# Redesigning a nanobody against an Oscillibacter DUF5348 protein

The target was the DUF5348 domain-containing protein from Oscillibacter.

Target sequence: MREGILIPDMQSGRADIHFSSDDCYGGLHCGTTMDIWLNEQWVPTRIEMDSRGWFLVGVQIETLWGQRVRIRW

Starting nanobody, numbered sequentially along the chain: QVQLQESGGGLVQAGGSLRLSCAASGSLSNFIALGWYRQAPGKEREFVAAIILGVITKYADSVKGRFTISRDNAKNTVYLQMNSLKPEDTAVYYCAVEDSRNNQPGYWGQGTQVTVSS

Computed backbone of the complex, before any changes:
């Protein structure tokens, strides 16, 4: 599992995970599973896209971008 | 709502430098991402550079190592330092900000012309 920060990719319009410097996951797809760091614990989730944009399934968050996540890489 | 105004464009010889500025009427700290795009005649608008979450910078491959994006929160301004300019950098450059989950810029500036002569 590798930790990073959930970011928008302004070039492709996809969600992505920033690990360090120029190192990113490389564009997330709908159905991609990950853990989000919430309330001092890792919570399993999945990223999806609907007509309003990208979101994480089954979690309560005020903003998507900037969240600490980890993913099987 | 926010208004963006680009400045600093002009005519420059190949190998030269320019610094573009984008002044905002509202606080730039309220936006997820701030970026620069460009459009050459007869081409689609393309991504150039962005600052994401105030600290993460991204660049198109064609400008990496030559262009640097930065921002000055006190002046509410985003900059694009363009070095080692080439004729293919000739375009109208637009400042844009993103405020949504769909990763599309929500507000655009009017554009500033950059012309690089050989």
């Amino acid at each position: 599992m590798r930790e990073g920060i959930l970011i928008p990719d302004m070039q492709s319009g996809r969600a992505d995970i920033h690990f360090s410097s120029d190192d990113c996951y490389g564009g997330l797809h709908c159905g991609t599973t990950m853990d989000i760091w919430l309330n001092e614990q890792w919570v399993p989730t999945r990223i999806e896209m609907d007509s309003r944009g990208w979101f994480l399934v089954g979690v309560q968050i005020e903003t998507l971008w900037g969240q600490r996540v980890r993913i099987r890489w | 709502q926010v208004q963006l105004q680009e400045s600093g464009g002009g005519l420059v010889q190949a190998g030269g430098s320019l610094r573009l500025s984008c002044a905002a009427s509202g606080s730039l700290s309220n936006f997820i991402a701030l970026g620069w795009y460009r459009q050459a005649p007869g081409k689609e608008r393309e991504f150039v550079a962005a600052i994401i979450l105030g600290v993460i910078t991204k660049y198109a491959d064609s400008v990496k190592g030559r262009f640097t994006i930065s921002r000055d929160n006190a002046k509410n301004t985003v900059y694009l330092q363009m070095n080692s300019l080439k004729p293919e950098d000739t375009a109208v450059y637009y400042c844009a900000v993103e405020d949504s989950r769909n990763n599309q810029p929500g507000y655009w500036g009017q554009g500033t012309q950059v012309t690089v002569s050989s």

Every structure and binding outcome here was predicted by computation, and none was measured.

## 1. Mutant I32S/N103S

In the presence of I32S/N103S, predicted binding appeared greatly enhanced. In the binder's CDR1, Ile32 had rested against target Pro8 and Trp65, and the smaller serine kept only Trp65. In CDR3, Asn103 had hydrogen-bonded to the target backbone at Gly13 and Arg14. Ser103 preserved those bonds and added others to the target's Ala15 backbone and Trp54, while binder Lys58 gained a salt bridge with target Asp9.

A short hydroxyl side chain may have fitted this polar site better, although neither swap was tested alone. Both were carried forward as the running best.

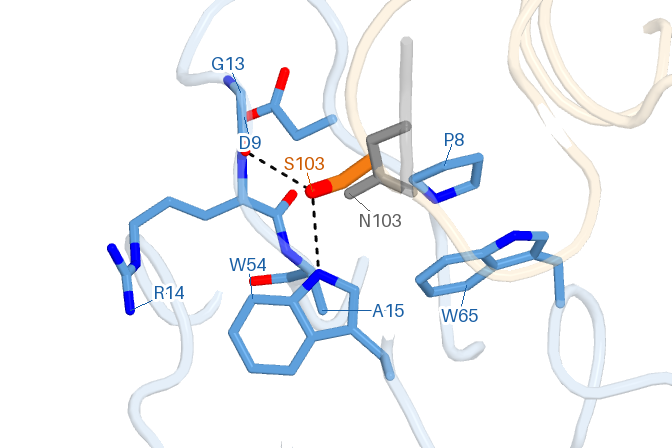
N103S, with the old side chain gray, the new one orange, and target residues including Gly13, Arg14, Ala15 and Trp54 blue. These views use one predicted model apiece and draw its polar contacts as dashes; the description keeps to bonds found in a majority of the models.

## 2. Mutant A33K/T57Y/E98Q/D99E

Carrying A33K/T57Y/E98Q/D99E, the binder formed a predicted interaction far weaker than that of the running best. It could not be placed reliably on the target, leaving us no new contacts to read. Binder Ala33 had sat against target Met10, so a long, charged lysine there was a plausible culprit, but any of the swaps could have contributed.

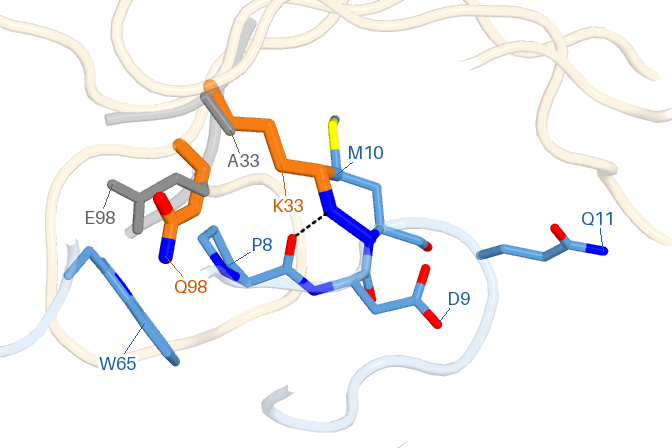
A33K and E98Q, with target Pro8, Asp9, Met10, Gln11 and Trp65.

## 3. Mutant E98M/S103N

E98M/S103N, the predictions suggested, rendered the binder less potent than the running best. In CDR3, Met98 reached target Met10 as well as Pro8, which the glutamate had already touched. Asn103, however, lay against target Gly13, Met49 and Trp54 without the serine's hydrogen bonds, and binder Lys58 lost its salt bridge. The missing polar contacts may have outweighed the added packing.

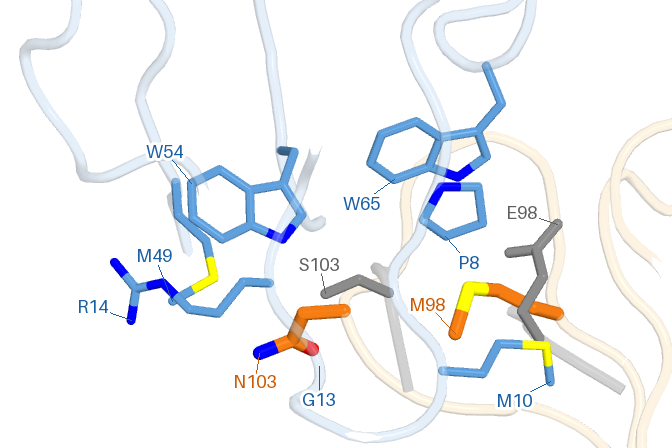
S103N and E98M, with target Pro8, Met10, Gly13, Met49 and Trp54.

## 4. Mutant E98V/R101G

For predicted binding, E98V/R101G was beneficial, and this mutant became the running best. Binder Val98 put a compact hydrophobic group against target Pro8 and Met10, chemically a better match than a carboxylate. Further along CDR3, Gly101 gave up the arginine's salt bridge to target Asp50 and its contacts with Arg52 and Gly53, but kept the main-chain hydrogen bond to target Trp54.

Notice that binder Lys58 lost its salt bridge too, so neither bridge seemed essential. The gain could not be assigned to either swap alone.

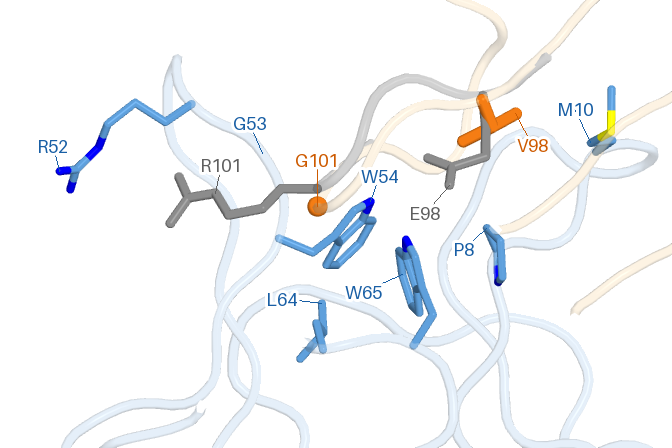
R101G and E98V, with target Pro8, Met10, Arg52, Gly53 and Trp54.

## 5. Mutant S100E

With S100E present, computed binding appeared enhanced. Ser100, in the binder's CDR3, had only grazed target Trp65. The longer glutamate lay along target Thr63 and Leu64 and hydrogen-bonded to the Leu64 backbone. Here we could credit a single swap, whose advantage probably came from having enough reach to bring a hydrogen-bond acceptor to that loop. Glu100 joined the running best.

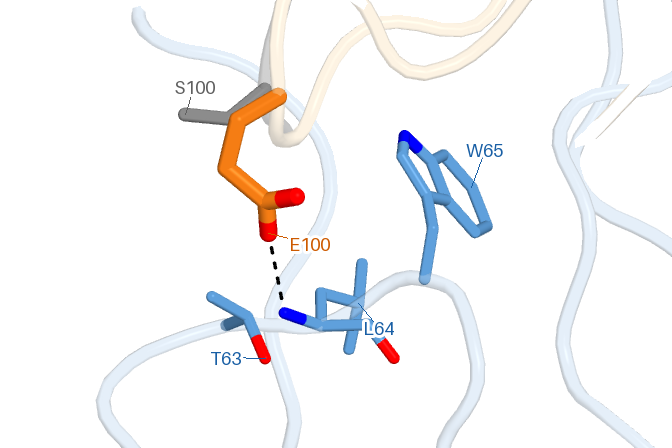
S100E, with target Thr63, Leu64 and Trp65.

## 6. Mutant N102H

Carrying N102H, the binder roughly matched the running best in predicted strength. Like the asparagine before it, His102 in CDR3 used its backbone to hydrogen-bond to target Trp65. It also leaned on target Arg52 and bonded to that residue's backbone. These extra contacts brought no clear benefit, and the running best stayed as it was.

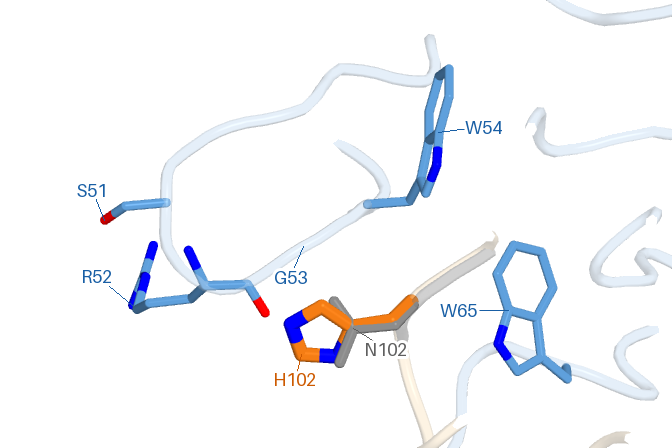
N102H, with target Ser51, Arg52, Gly53, Trp54 and Trp65.

## 7. Mutant S32D/A33F

S32D/A33F was predicted to leave the binder less potent than the running best. In CDR1, Asp32 lost the serine's contact with target Trp65, while Phe33 met target Pro8 and Trp65 instead of Met10. Packing also disappeared between binder Tyr37 and target Met10, binder Ile52 and target Pro8, and binder Leu53 and target Trp65. The large ring may have displaced its neighbours, or the new charge may have been unwelcome beside a tryptophan.

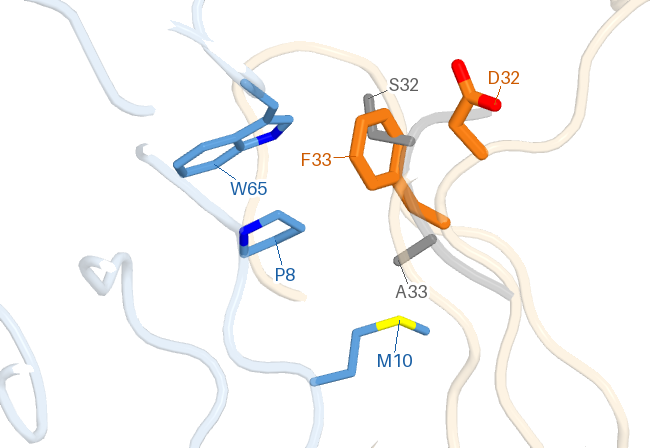
A33F and S32D, with target Pro8, Met10 and Trp65.

## 8. Mutant A33V/G35F/L53V/G101P

For modelled binding, A33V/G35F/L53V/G101P was very harmful. Binder Phe35 pressed against target Met10, which the glycine had hardly reached, while binder Val33 and Tyr37 lost their hold on it. In CDR2, the shorter Val53 only skimmed target Trp65 and Gly66.

Binder Pro101 bonded through its backbone to target Trp65 but lost the main-chain bond to Trp54, as might be expected of a residue with no amide hydrogen. Both that loss and crowding around the methionine were plausible causes.

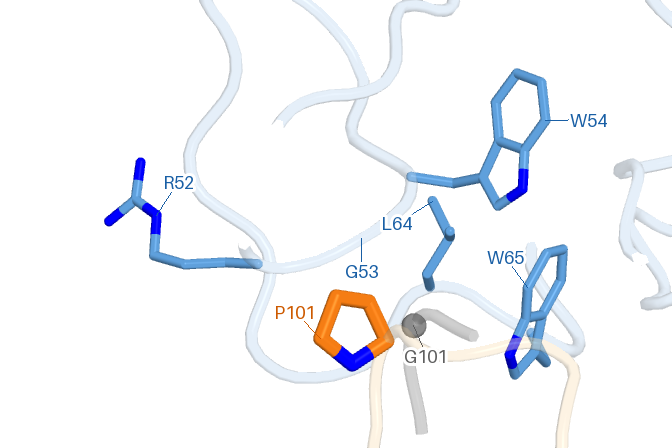
G101P, with target Arg52, Gly53, Trp54, Leu64 and Trp65.

## 9. Mutant L53E/T57V/Y59K/E100K

In the presence of L53E/T57V/Y59K/E100K, predicted binding appeared sharply diminished. Binder Glu53 put a charge against target Trp65, where leucine had offered a nonpolar surface. The other CDR2 swaps made no lasting contact.

In CDR3, Lys100 still touched target Thr63 but lost the packing and hydrogen bond to Leu64, consistent with lysine's inability to replace glutamate as an acceptor. Binder Gly101 also lost its bond to target Trp54, so the damage could have come from either loop.

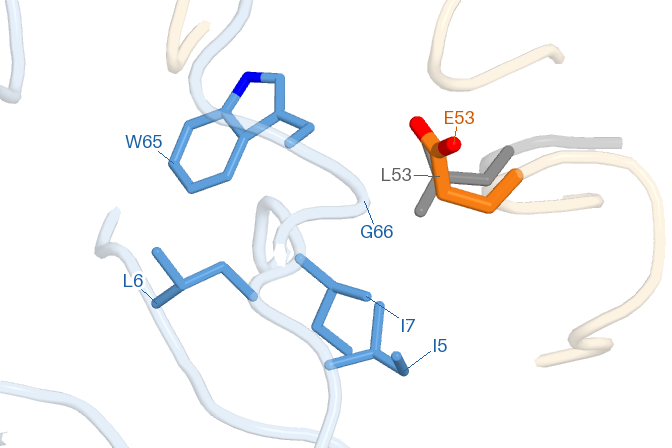
L53E, with target Ile5, Leu6, Ile7, Trp65 and Gly66.

## 10. Mutant A33L/A50S/I56V/G101R

With A33L/A50S/I56V/G101R, the binder formed a computed interaction much weaker than that of the running best. Binder Leu33 traded target Met10 for Pro8 and Trp65, while binder Ser32 and Leu53 came away from that tryptophan. In CDR2, Ser50 and Val56 retained contact with target Met10 and His18, respectively.

Binder Arg101 kept the backbone bond to target Trp54 but brought its positive charge close to target Arg52. Repulsion may have contributed, although the rearrangement at position 33 again suggested crowding.

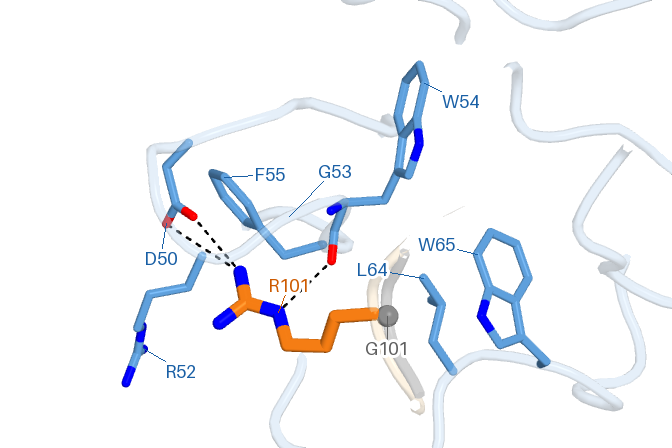
G101R, with target residues including Asp50, Arg52, Gly53 and Trp54.

## 11. Mutant N102H/Q104T

N102H/Q104T left the binder, by prediction, about as potent as the running best. Binder His102 again added a hydrogen bond to the target's Arg52 backbone, and Thr104, also in CDR3, touched target Gly13 just as glutamine had. That contact apparently did not require glutamine's length. The running best was unchanged.

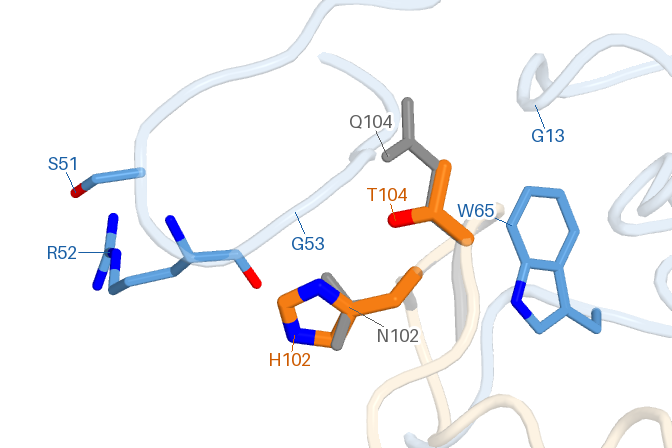
N102H and Q104T, with target Gly13, Ser51, Arg52, Gly53 and Trp65.

## 12. Mutant G106A

For predicted binding, G106A was essentially inconsequential. Neither glycine nor alanine at this position in the binder's CDR3 engaged the target consistently, so the added methyl group presumably had little to gain or disturb. The swap was not kept.

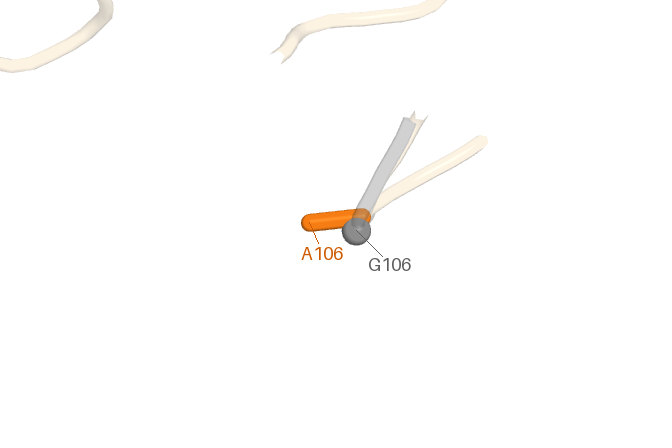
G106A, with no target residue near enough to be drawn.

## 13. Mutant N30D/S32A/D99E/N102H

With N30D/S32A/D99E/N102H in place, modelled binding appeared enhanced, and all four swaps entered the running best. Binder Ala32 kept the serine's contact with target Trp65, offering a less polar surface to the ring. Binder Asp30 remained off the interface, Glu99 brushed Trp65 as lightly as aspartate had, and His102 again engaged target Arg52.

Where did the gain come from? The contacts did not settle it. Histidine alone had made little difference, which pointed to the other swaps or to the combination.

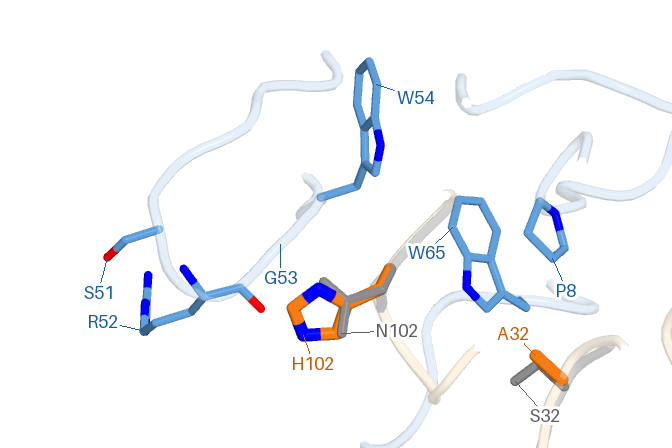
N102H and S32A, with target residues including Pro8, Arg52 and Trp65.

## 14. Mutant A32P/S103T

Carrying A32P/S103T, the binder formed a predicted interaction about equal to that of the running best. Binder Pro32 took over alanine's contact with target Trp65. Binder Thr103 packed more broadly than serine and kept the bond to the target's Gly13 backbone, but lost the one to Trp54. Binder Val98 also slipped off target Pro8. Gains and losses may have cancelled, and neither swap was adopted.

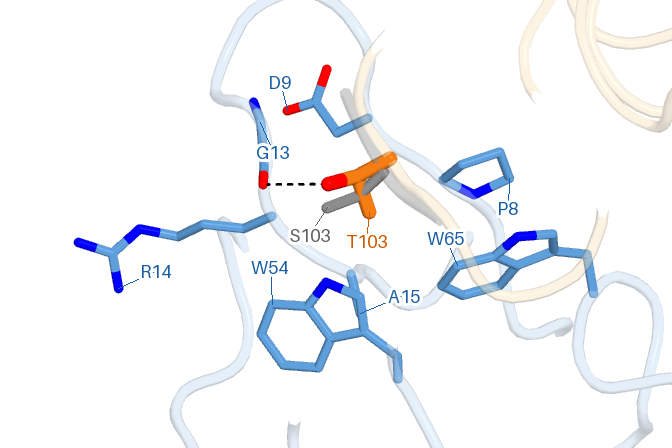
S103T, with target Pro8, Gly13, Arg14, Trp54 and Trp65.

## 15. Mutant A32P/G101R

A32P/G101R was computed to leave the binder about equally potent, so the running best stood. Binder Pro32 again rested on target Trp65. Binder Arg101 kept the main-chain bond to target Trp54 and formed a salt bridge with Asp50, but also sat near the like charge of target Arg52, on which binder His102 no longer rested.

Attraction and repulsion may have balanced. Arginine could evidently be tolerated here, which cast more suspicion on its companion swaps in mutant 10.

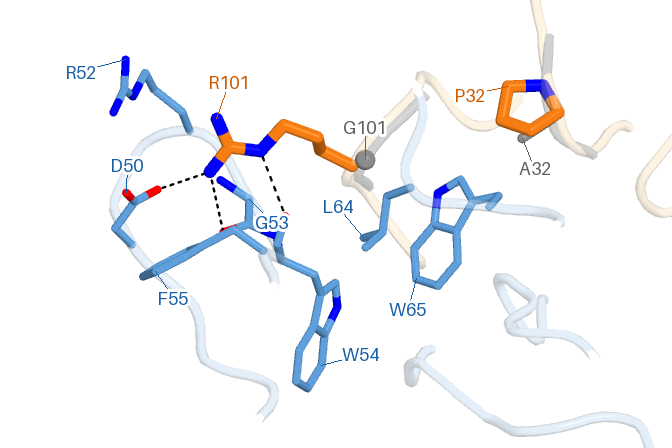
G101R and A32P, with target Asp50, Arg52, Gly53, Trp54 and Trp65.

## 16. Mutant A32P/Q104I

For computed binding, A32P/Q104I made little difference. Binder Pro32 maintained the contact with target Trp65, and Ile104 replaced glutamine against target Gly13. With no side chain, that glycine probably did little to distinguish a polar neighbour from a hydrophobic one. Neither swap went forward.

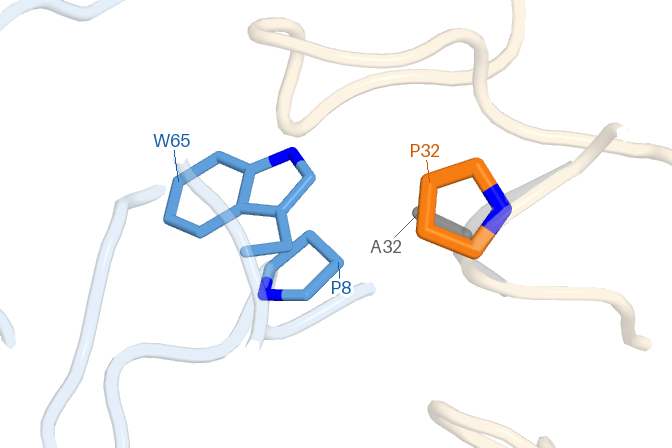
A32P, with target Pro8 and Trp65.

## 17. Mutant A32G/G101T

In the presence of A32G/G101T, predicted binding appeared diminished. Without its methyl group, binder position 32 made only glancing contact with target Pro8 and Trp65. Binder Thr101 kept the bond to target Trp54, touched Leu64 and bonded to the Arg52 backbone, while binder His102 lost its hold on that arginine. Threonine may thus have merely taken over a neighbour's partner while CDR1 lost useful packing.

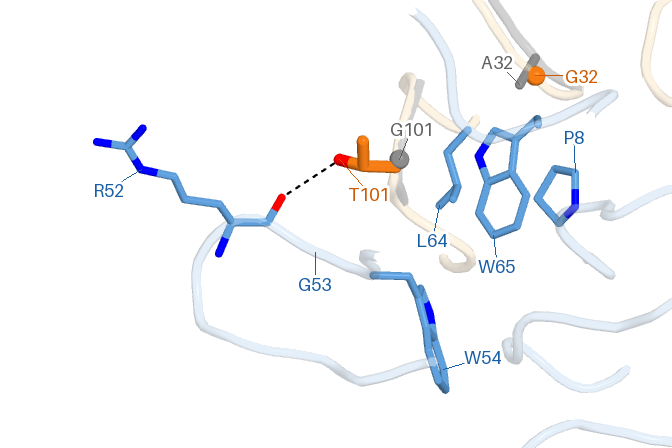
G101T and A32G, with target Pro8, Arg52, Trp54, Leu64 and Trp65.

## 18. Mutant Q104R/P105L

Carrying Q104R/P105L, the binder formed a modelled interaction weaker than that of the running best. In CDR3, Arg104 largely lost glutamine's contact with target Gly13, and Leu105, like proline, scarcely reached target Met10. Binder His102 stopped leaning on target Arg52, though binder Lys64 gained a salt bridge to target Asp22. Removing proline may have loosened the loop, but the contacts gave no firm explanation.

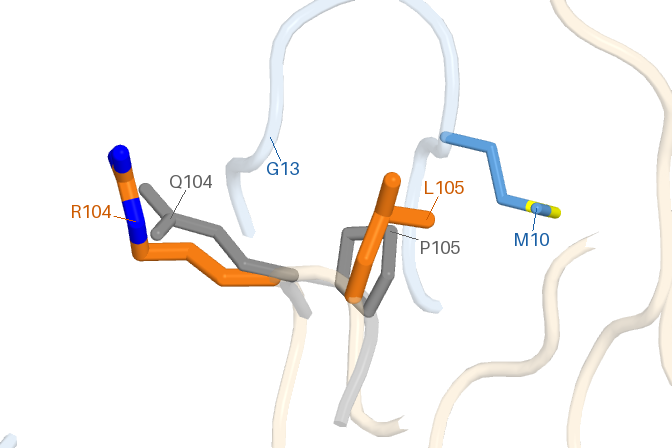
Q104R and P105L, with target Met10 and Gly13.

## 19. Mutant A32L/A50I

A32L/A50I was predicted to render the binder less potent than the running best. Binder Leu32 still met target Trp65, and Ile50 in CDR2 still met target Met10. Their neighbours fared worse: binder Ala33 lost Met10, Tyr37 lost its hydrogen bond to the Met10 backbone, and Leu53 moved from target Trp65 to Gly66. The larger side chains probably overfilled spaces that alanine had suited.

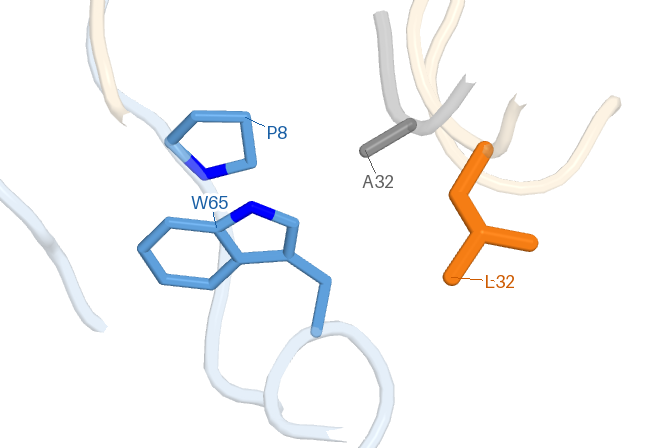
A32L, with target Pro8 and Trp65.

## What this target wanted from a binder

The best design overall was mutant 13, predicted to bind far better than the start. Relative to that start, it carried N30D/I32A/E98V/D99E/S100E/R101G/N102H/N103S.

Final sequence: QVQLQESGGGLVQAGGSLRLSCAASGSLSDFAALGWYRQAPGKEREFVAAIILGVITKYADSVKGRFTISRDNAKNTVYLQMNSLKPEDTAVYYCAVVEEGHSQPGYWGQGTQVTVSS

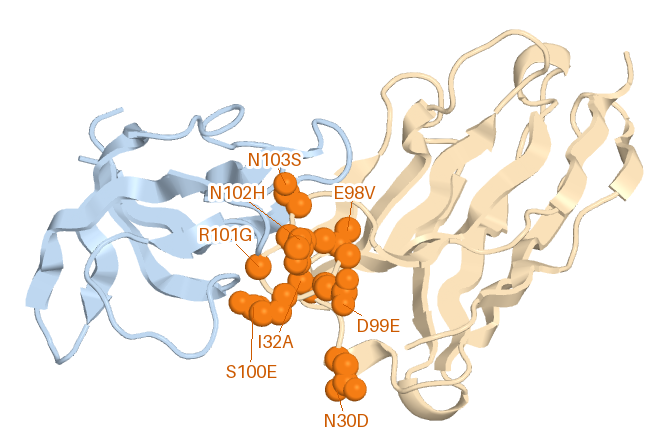
The whole final complex, with the target pale blue, the binder pale orange, and side chains that differ from the start as orange spheres.

So what did the predictions favor? First, they favored a snug, largely nonpolar setting for target Met10, built from binder Ala33, Ala50 and Val98 and the framework residues Tyr37 and Phe47, with Tyr37 also bonding to the target backbone. Beside it, binder Ile52 covered target Ile7 and Pro8, and binder Ile56 met target His18. Target Trp65 was well served by binder Leu53 and a compact residue at position 32, either alanine or proline.

Second, they favored a CDR3 that hydrogen-bonded to the target's main chain: binder Glu100 to target Leu64, the backbone of position 101 to target Trp54, and a small hydroxyl residue at 103 to target Gly13. Only Glu100 had its benefit shown in isolation. There was room for glycine or arginine at 101, asparagine or histidine at 102, and several uncharged residues at 104.

Finally, the predictions disfavored mutants with added bulk at binder positions 33, 35 or 50, with glycine, leucine or aspartate at 32, or with glutamate at 53. The same went for lysine at 100, proline at 101, and Q104R/P105L. Each of those swaps came with others, so the individual warnings remained inferences. The most consistent was to leave room for target Met10, since every mutant that enlarged binder Ala33 was predicted to bind worse.